# Fitting a minibinder to a transposase helix

An exposed helix poses an awkward chemical problem, because it offers no deep pocket and its oily side chains lie among charged ones. A binder has to cover the former while leaving the latter with water or a suitable partner. Our target, a transposase from Streptomycetaceae, presented just such a site, with leucines, methionines and aromatic rings interspersed with glutamates, lysines and arginines.

Target sequence: MGTEKRTYDAEFREGAVRIVIETGKPIPEVAEELGVHPGTLHSWVSRWRRNGSASSDRPAPAAPGGRLRDTERAELERLRREMTEKNKRIRELEMERDVFKRCMALWVK

The starting design was an 81-residue minibinder that laid two helices against this site.

Starting sequence: SLEEIRRLLRELDRLAEEATSRFKEAKYWMMKYMAALAKAPSSPEARRLARKYARIFEEKAREYFETMDRIMERARELAAA

This is the structural model for those sequences.
Amino acid sequence: MGTEKRTYDAEFREGAVRIVIETGKPIPEVAEELGVHPGTLHSWVSRWRRNGSASSDRPAPAAPGGRLRDTERAELERLRREMTEKNKRIRELEMERDVFKRCMALWVK
Amino acid sequence: SLEEIRRLLRELDRLAEEATSRFKEAKYWMMKYMAALAKAPSSPEARRLARKYARIFEEKAREYFETMDRIMERARELAAA
Repeated sequence: MGTEKRTYDAEFREGAVRIVIETGKPIPEVAEELGVHPGTLHSWVSRWRRNGSASSDRPAPAAPGGRLRDTERAELERLRREMTEKNKRIRELEMERDVFKRCMALWVK
Repeated sequence: SLEEIRRLLRELDRLAEEATSRFKEAKYWMMKYMAALAKAPSSPEARRLARKYARIFEEKAREYFETMDRIMERARELAAA
């Protein structure tokens, strides 16, 4: 009875690493949630750190030559931070979705 | 507009909470299904329960994925705003 060893494709590994990096959660906790051995996840995270991550280099648009009131400037800065935080949260949720979908394919068959 | 962006951000918060809750629920029923399945070779009752739990799990997983689809749609709208 040869049993097929479970393998993780590149998308699953990248998603798992992103969850660790972006959430800051301990590797053992993330590994338990994803159903992988903590040593395996640690290896993936270590490799990612040595190779670097995919980066997005997006220049900010040039600001107009006017000054905003301190209240308006504070509001715009708060909104931009909130958008950045939401984008990070959305990426986390997307990764969880992709991992869960692959786990379902392995477990429900 | 700034008002539209704020509205989208609030809706994304609500959807994210909903997705988190539905994810936990889907995982719960997956575990129930797997536990029943482990007993199914030796128990006709466990086989019956496994079929019941599989249907519930599929429904909860579908609800979770639908919420994720809405999140991704709102995220695209936010990126365009």

Every structure and outcome here came from computation, and none from an experiment. Each variant was built on the running best and compared with it, and substitutions always refer to the binder.

## The middle of the second helix

The first variant combined L37S with M72E, and it came out ahead in the prediction. Position 37 had no lasting contact with the target as either leucine or serine. On the second helix, M72 had rested against the target's I90 and E94, whereas the glutamate formed a salt bridge with target R97, and binder M68 gained contact with target E94. The bridge may have outweighed the cost of bringing a negative charge near that same E94, although neither substitution was tested alone. Both were carried forward.

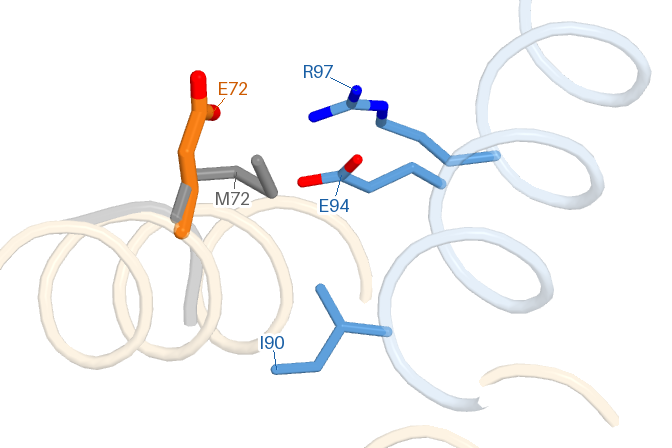
M72E is shown with target I90, E94 and R97, with the old side chain in gray, the new one in orange and the target's residues in blue. Dashes in these pictures mark polar contacts in a single prediction; the text follows the consensus of the predictions, so the two can differ.

D13E with F65N came out far behind, and the complex could no longer be modelled with confidence. Binder D13 had formed a salt bridge with target K86, while F65 had lain against the target's R97, F100, K101 and M104. Since glutamate keeps the charge at position 13, the likelier cause was trading a broad hydrophobic ring for a small polar amide.

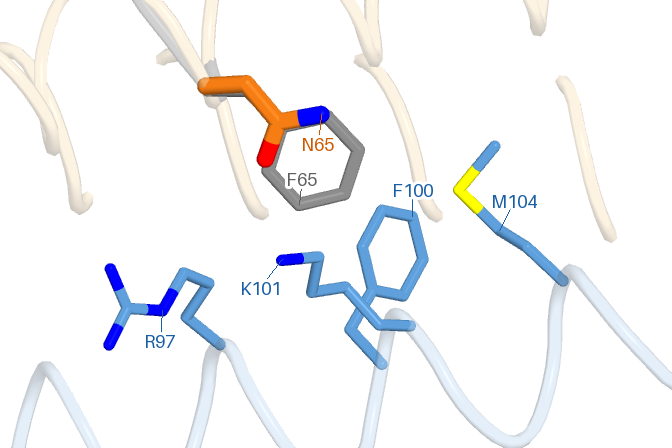
F65N is laid onto the earlier design's pose beside target R97, F100, K101 and M104.

Next door, Y64T fell behind the running best. The tyrosine had touched target R97 and F100 and donated a hydrogen bond to the backbone of that arginine. Threonine, presumably too short to reach, kept none of this. Binder F23 picked up target L93 and R97, but binder L9 and L12 lost touch with target K86 and I90, respectively.

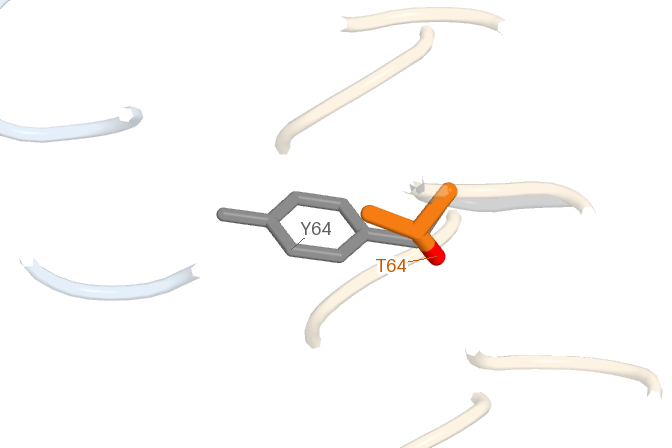
Y64T is shown with the old binder laid onto the new pose and no target residue near enough to draw.

A61L, one turn away, landed far behind in the prediction. The alanine had sat directly against target M104, and with leucine no reliable arrangement emerged. A methyl group was probably about all that this space could hold.

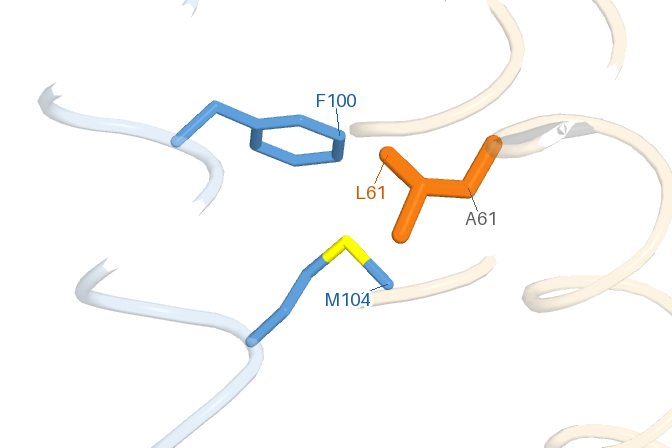
A61L is laid onto the earlier design's pose with target F100 and M104.

## The margins of the interface

Pairing R14E with Y33F on the first helix put the design far behind, without a dependable model of the complex. R14 had made no regular contact with the target, and Y33 had only grazed target W107. One substitution reversed a charge and the other removed a hydroxyl, but these contacts did not explain so large a drop.

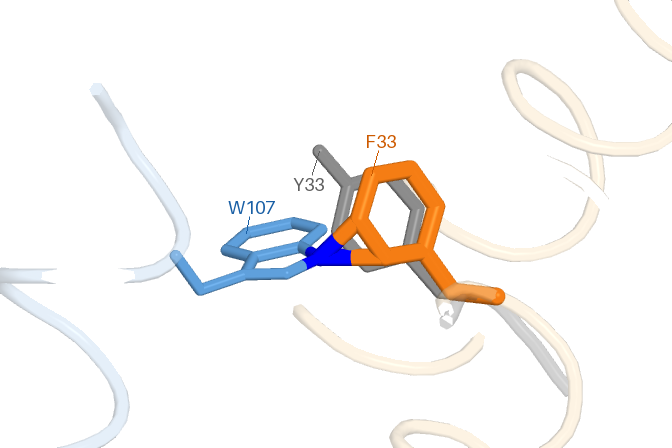
Y33F is shown beside target W107.

E17V came out about level with the running best and was not kept. Neither side chain engaged the target from this first-helix position, which may be why exchanging a charge for a hydrophobic group mattered so little.

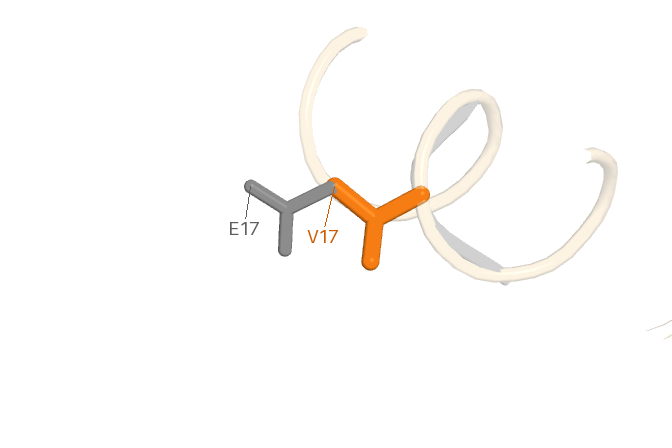
E17V is shown with the old binder laid onto the new pose and no target residue within drawing range.

With A75Y, toward the end of the second helix, the variant dropped far behind. The alanine had nestled against target I90, and the tyrosine version could not be placed confidently. As at position 61, added bulk may have held the helices apart.

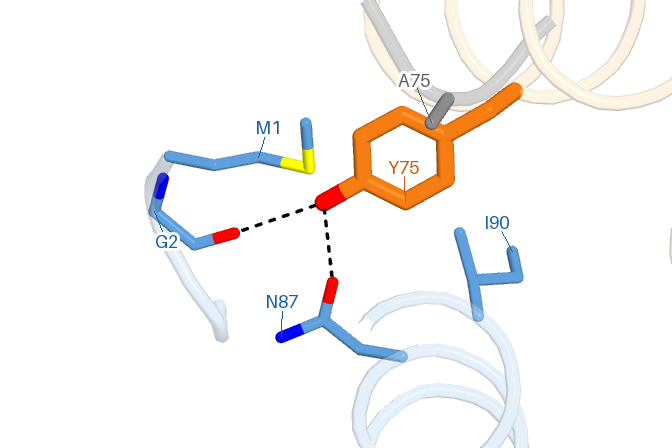
A75Y is shown with target M1, G2, N87 and I90.

Earlier on that helix, E58L came out behind in the prediction. The glutamate had no consistent partner on the target, and leucine merely brushed target M104. So little burial perhaps failed to repay the loss of a well-solvated surface charge.

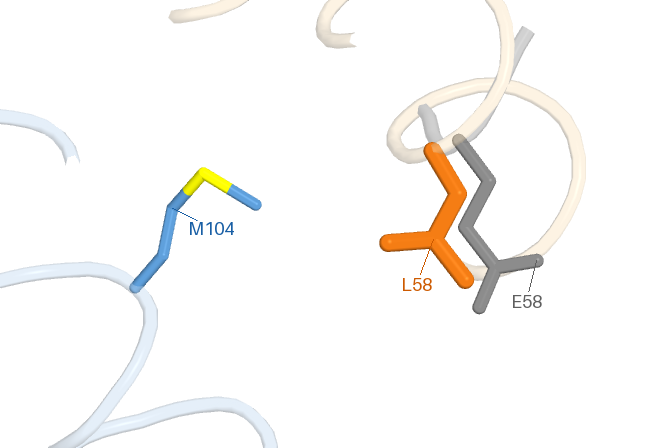
E58L is shown near target M104, with the old binder laid onto the new pose.

## Around the target's F100 and M104

A variant carrying F57M, M68D and E72Y finished far behind, with no trustworthy placement on the target. F57 had contacted target F100 and M104, M68 had covered target L93, E94 and R97, and E72 had supplied the salt bridge to that arginine. The variant thus removed a ring, put a charge into a packed position and gave up an ion pair. Any of these could have contributed.

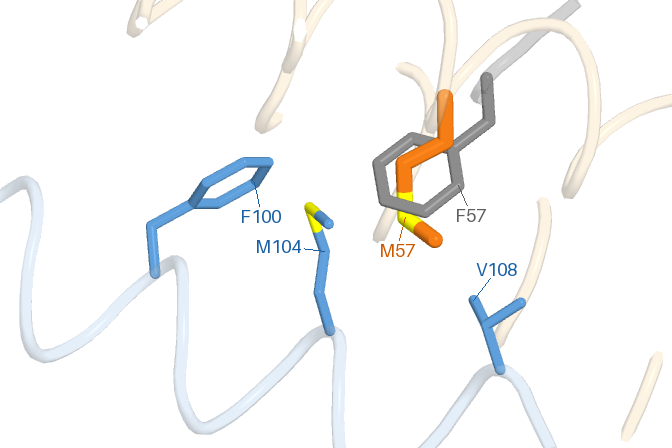
F57M is shown with target F100, M104 and V108.

R6K, A26S and Y64W together also came out far behind, leaving the binding geometry uncertain. R6 had paired with target E75 and leaned on L79, A26 had touched target F100, and Y64 had provided both packing and its hydrogen bond to the backbone of target R97. Serine brought polarity to an oily contact, and tryptophan was unlikely to reproduce the tyrosine's geometry, but their effects could not be separated from that of the lysine.

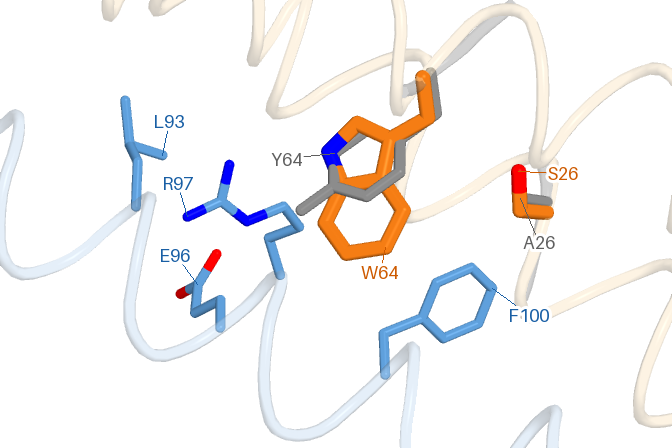
Y64W and A26S are laid onto the earlier design's pose with target L93, E96, R97 and F100.

F57L, on its own, came out ahead in the prediction and became the running best. Leucine kept the contact with target M104 and let go of F100. Meanwhile binder M30 gained target C103, M104 and V108, although binder F65 lost its contact with that methionine. A smaller hydrophobic side chain apparently allowed the neighbouring helix to settle more fully against the target.

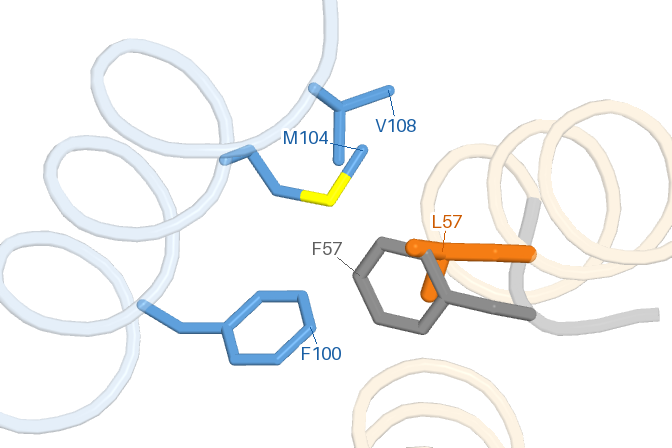
F57L is shown with target F100, M104 and V108.

On this new background, A26V with Y33V trailed far behind. Valine at 26 still touched target F100. Y33 had by now been hydrogen-bonding to the backbone of target W107 and resting on V108, and valine there reached neither. Binder M30 also lost target C103 and V108, and binder A61 lost target M104. This end of the interface seemed to loosen, whether from the missing tyrosine, extra bulk at 26 or both.

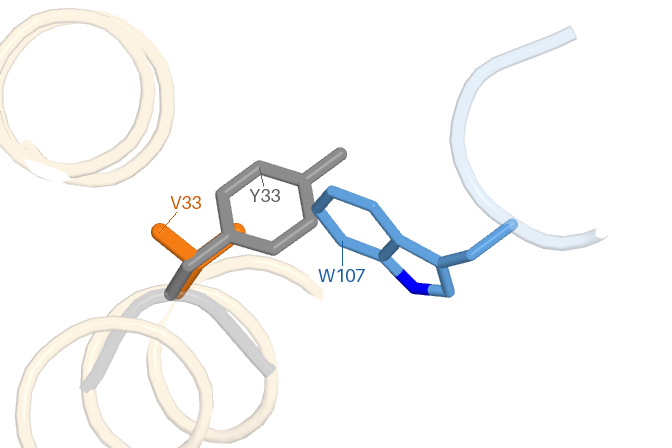
Y33V is shown near target W107, with the old binder laid onto the new pose.

## The charged stretch facing the first helix

The combination of L2M, A16D and T20V moved ahead in the prediction, and all three were carried forward. L2 had only skimmed target L76 and L79, whereas methionine settled against E75 and L79. A16 had been in faint contact with target L93, and aspartate instead lay against target R89 and formed a salt bridge with it. Valine at 20 gave up the threonine's hydrogen bond to that arginine and scarcely reached it. Packing against target K86 also passed from binder D13 to L12. The new ion pair and the methionine's reach were both plausible benefits, though neither was isolated.

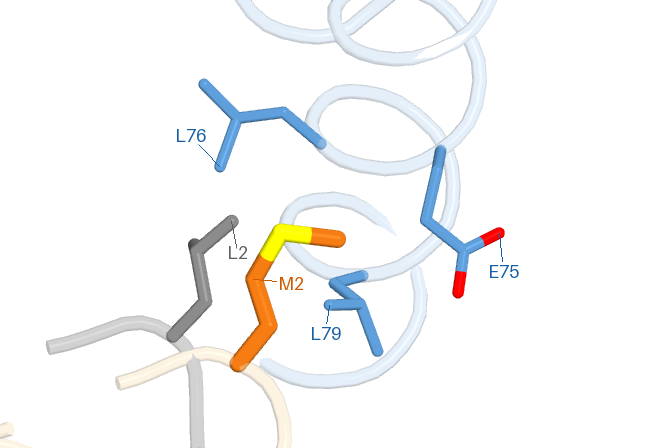
L2M is shown with target E75, L76 and L79.

## Along the hydrophobic seam

M68D, now tried alone, came out far behind the running best and yielded no convincing complex. Methionine had spanned target L93, E94 and R97. Aspartate probably left that surface uncovered while placing a negative charge beside the target's glutamate. An acid had been accommodated one turn away at 72, so being near the target's R97 was evidently not enough.

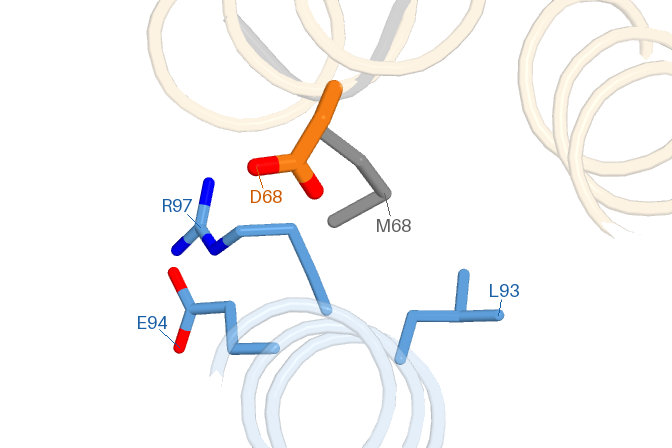
M68D is laid onto the earlier design's pose with target L93, E94 and R97.

For L9D, A26V and M68W together, the prediction put the variant far behind, with its position on the target unresolved. L9 had fitted among target E82, M83 and K86, where aspartate would lose hydrophobic contact and approach another acid. The other substitutions added bulk against target F100 and around L93, E94 and R97. Repulsion, lost packing and crowding were all possible causes.

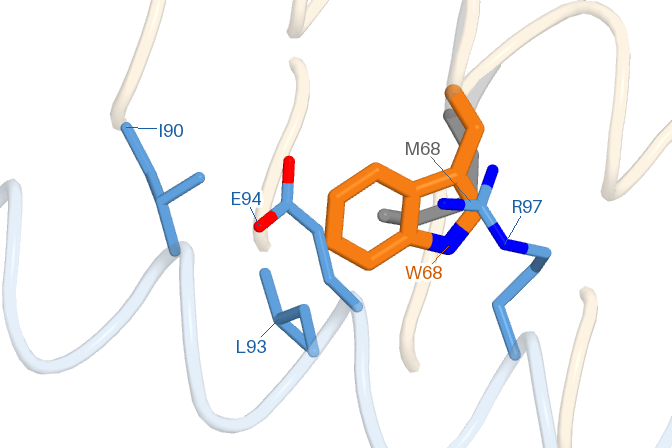
M68W is laid onto the earlier design's pose with target I90, L93, E94 and R97.

A26L with Y33F likewise came out far behind and gave no reliable complex. Leucine may have crowded target F100 where alanine had fitted. Phenylalanine kept a ring that could meet target W107 and V108, but lacked the hydroxyl for the backbone hydrogen bond. Every variant that altered position 26 or 33 fared much worse, yet neither position was ever changed alone.

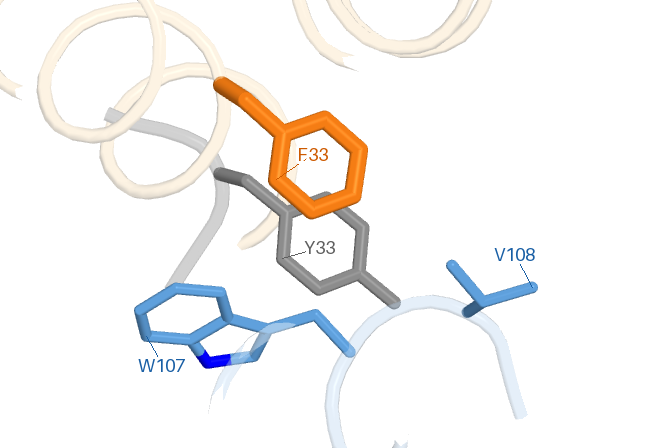
Y33F is shown with target W107 and V108.

## The interface as a whole

The best design overall carried L2M, A16D, T20V, L37S, F57L and M72E. It came out far ahead of the starting design in the prediction, with a confidently modelled interface.

Final sequence: SMEEIRRLLRELDRLDEEAVSRFKEAKYWMMKYMAASAKAPSSPEARRLARKYARILEEKAREYFETMDRIEERARELAAA

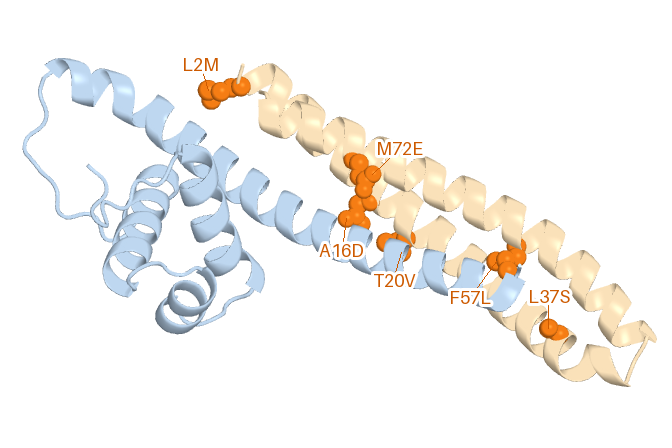
The whole final complex is shown with the target in pale blue, the binder in pale orange and the side chains that differ from the start as orange spheres.

What the predictions favored was a long hydrophobic seam with charged partners along its edges. Binder M2, I5, L9, L12, I71 and L78 covered the target from L79 to I90, and the flexible M68 lay across target L93, E94 and R97. Binder F23, Y64 and F65 set aromatic rings around target F100, while M30 and L57 met target M104, with leucine preferred to phenylalanine at 57. The tyrosines at 33 and 64 added hydrogen bonds to the target's backbone. At the edges, binder R6, D13, D16 and E72 paired with target E75, K86, R89 and R97, respectively.

The predictions argued against bulky replacements for the binder's alanines at 61 and 75, an aspartate at 68, a short side chain at 64 and a leucine at the peripheral position 58. Less directly, from combined substitutions, they favored keeping position 26 small, 9 hydrophobic, 65 aromatic and 33 a tyrosine.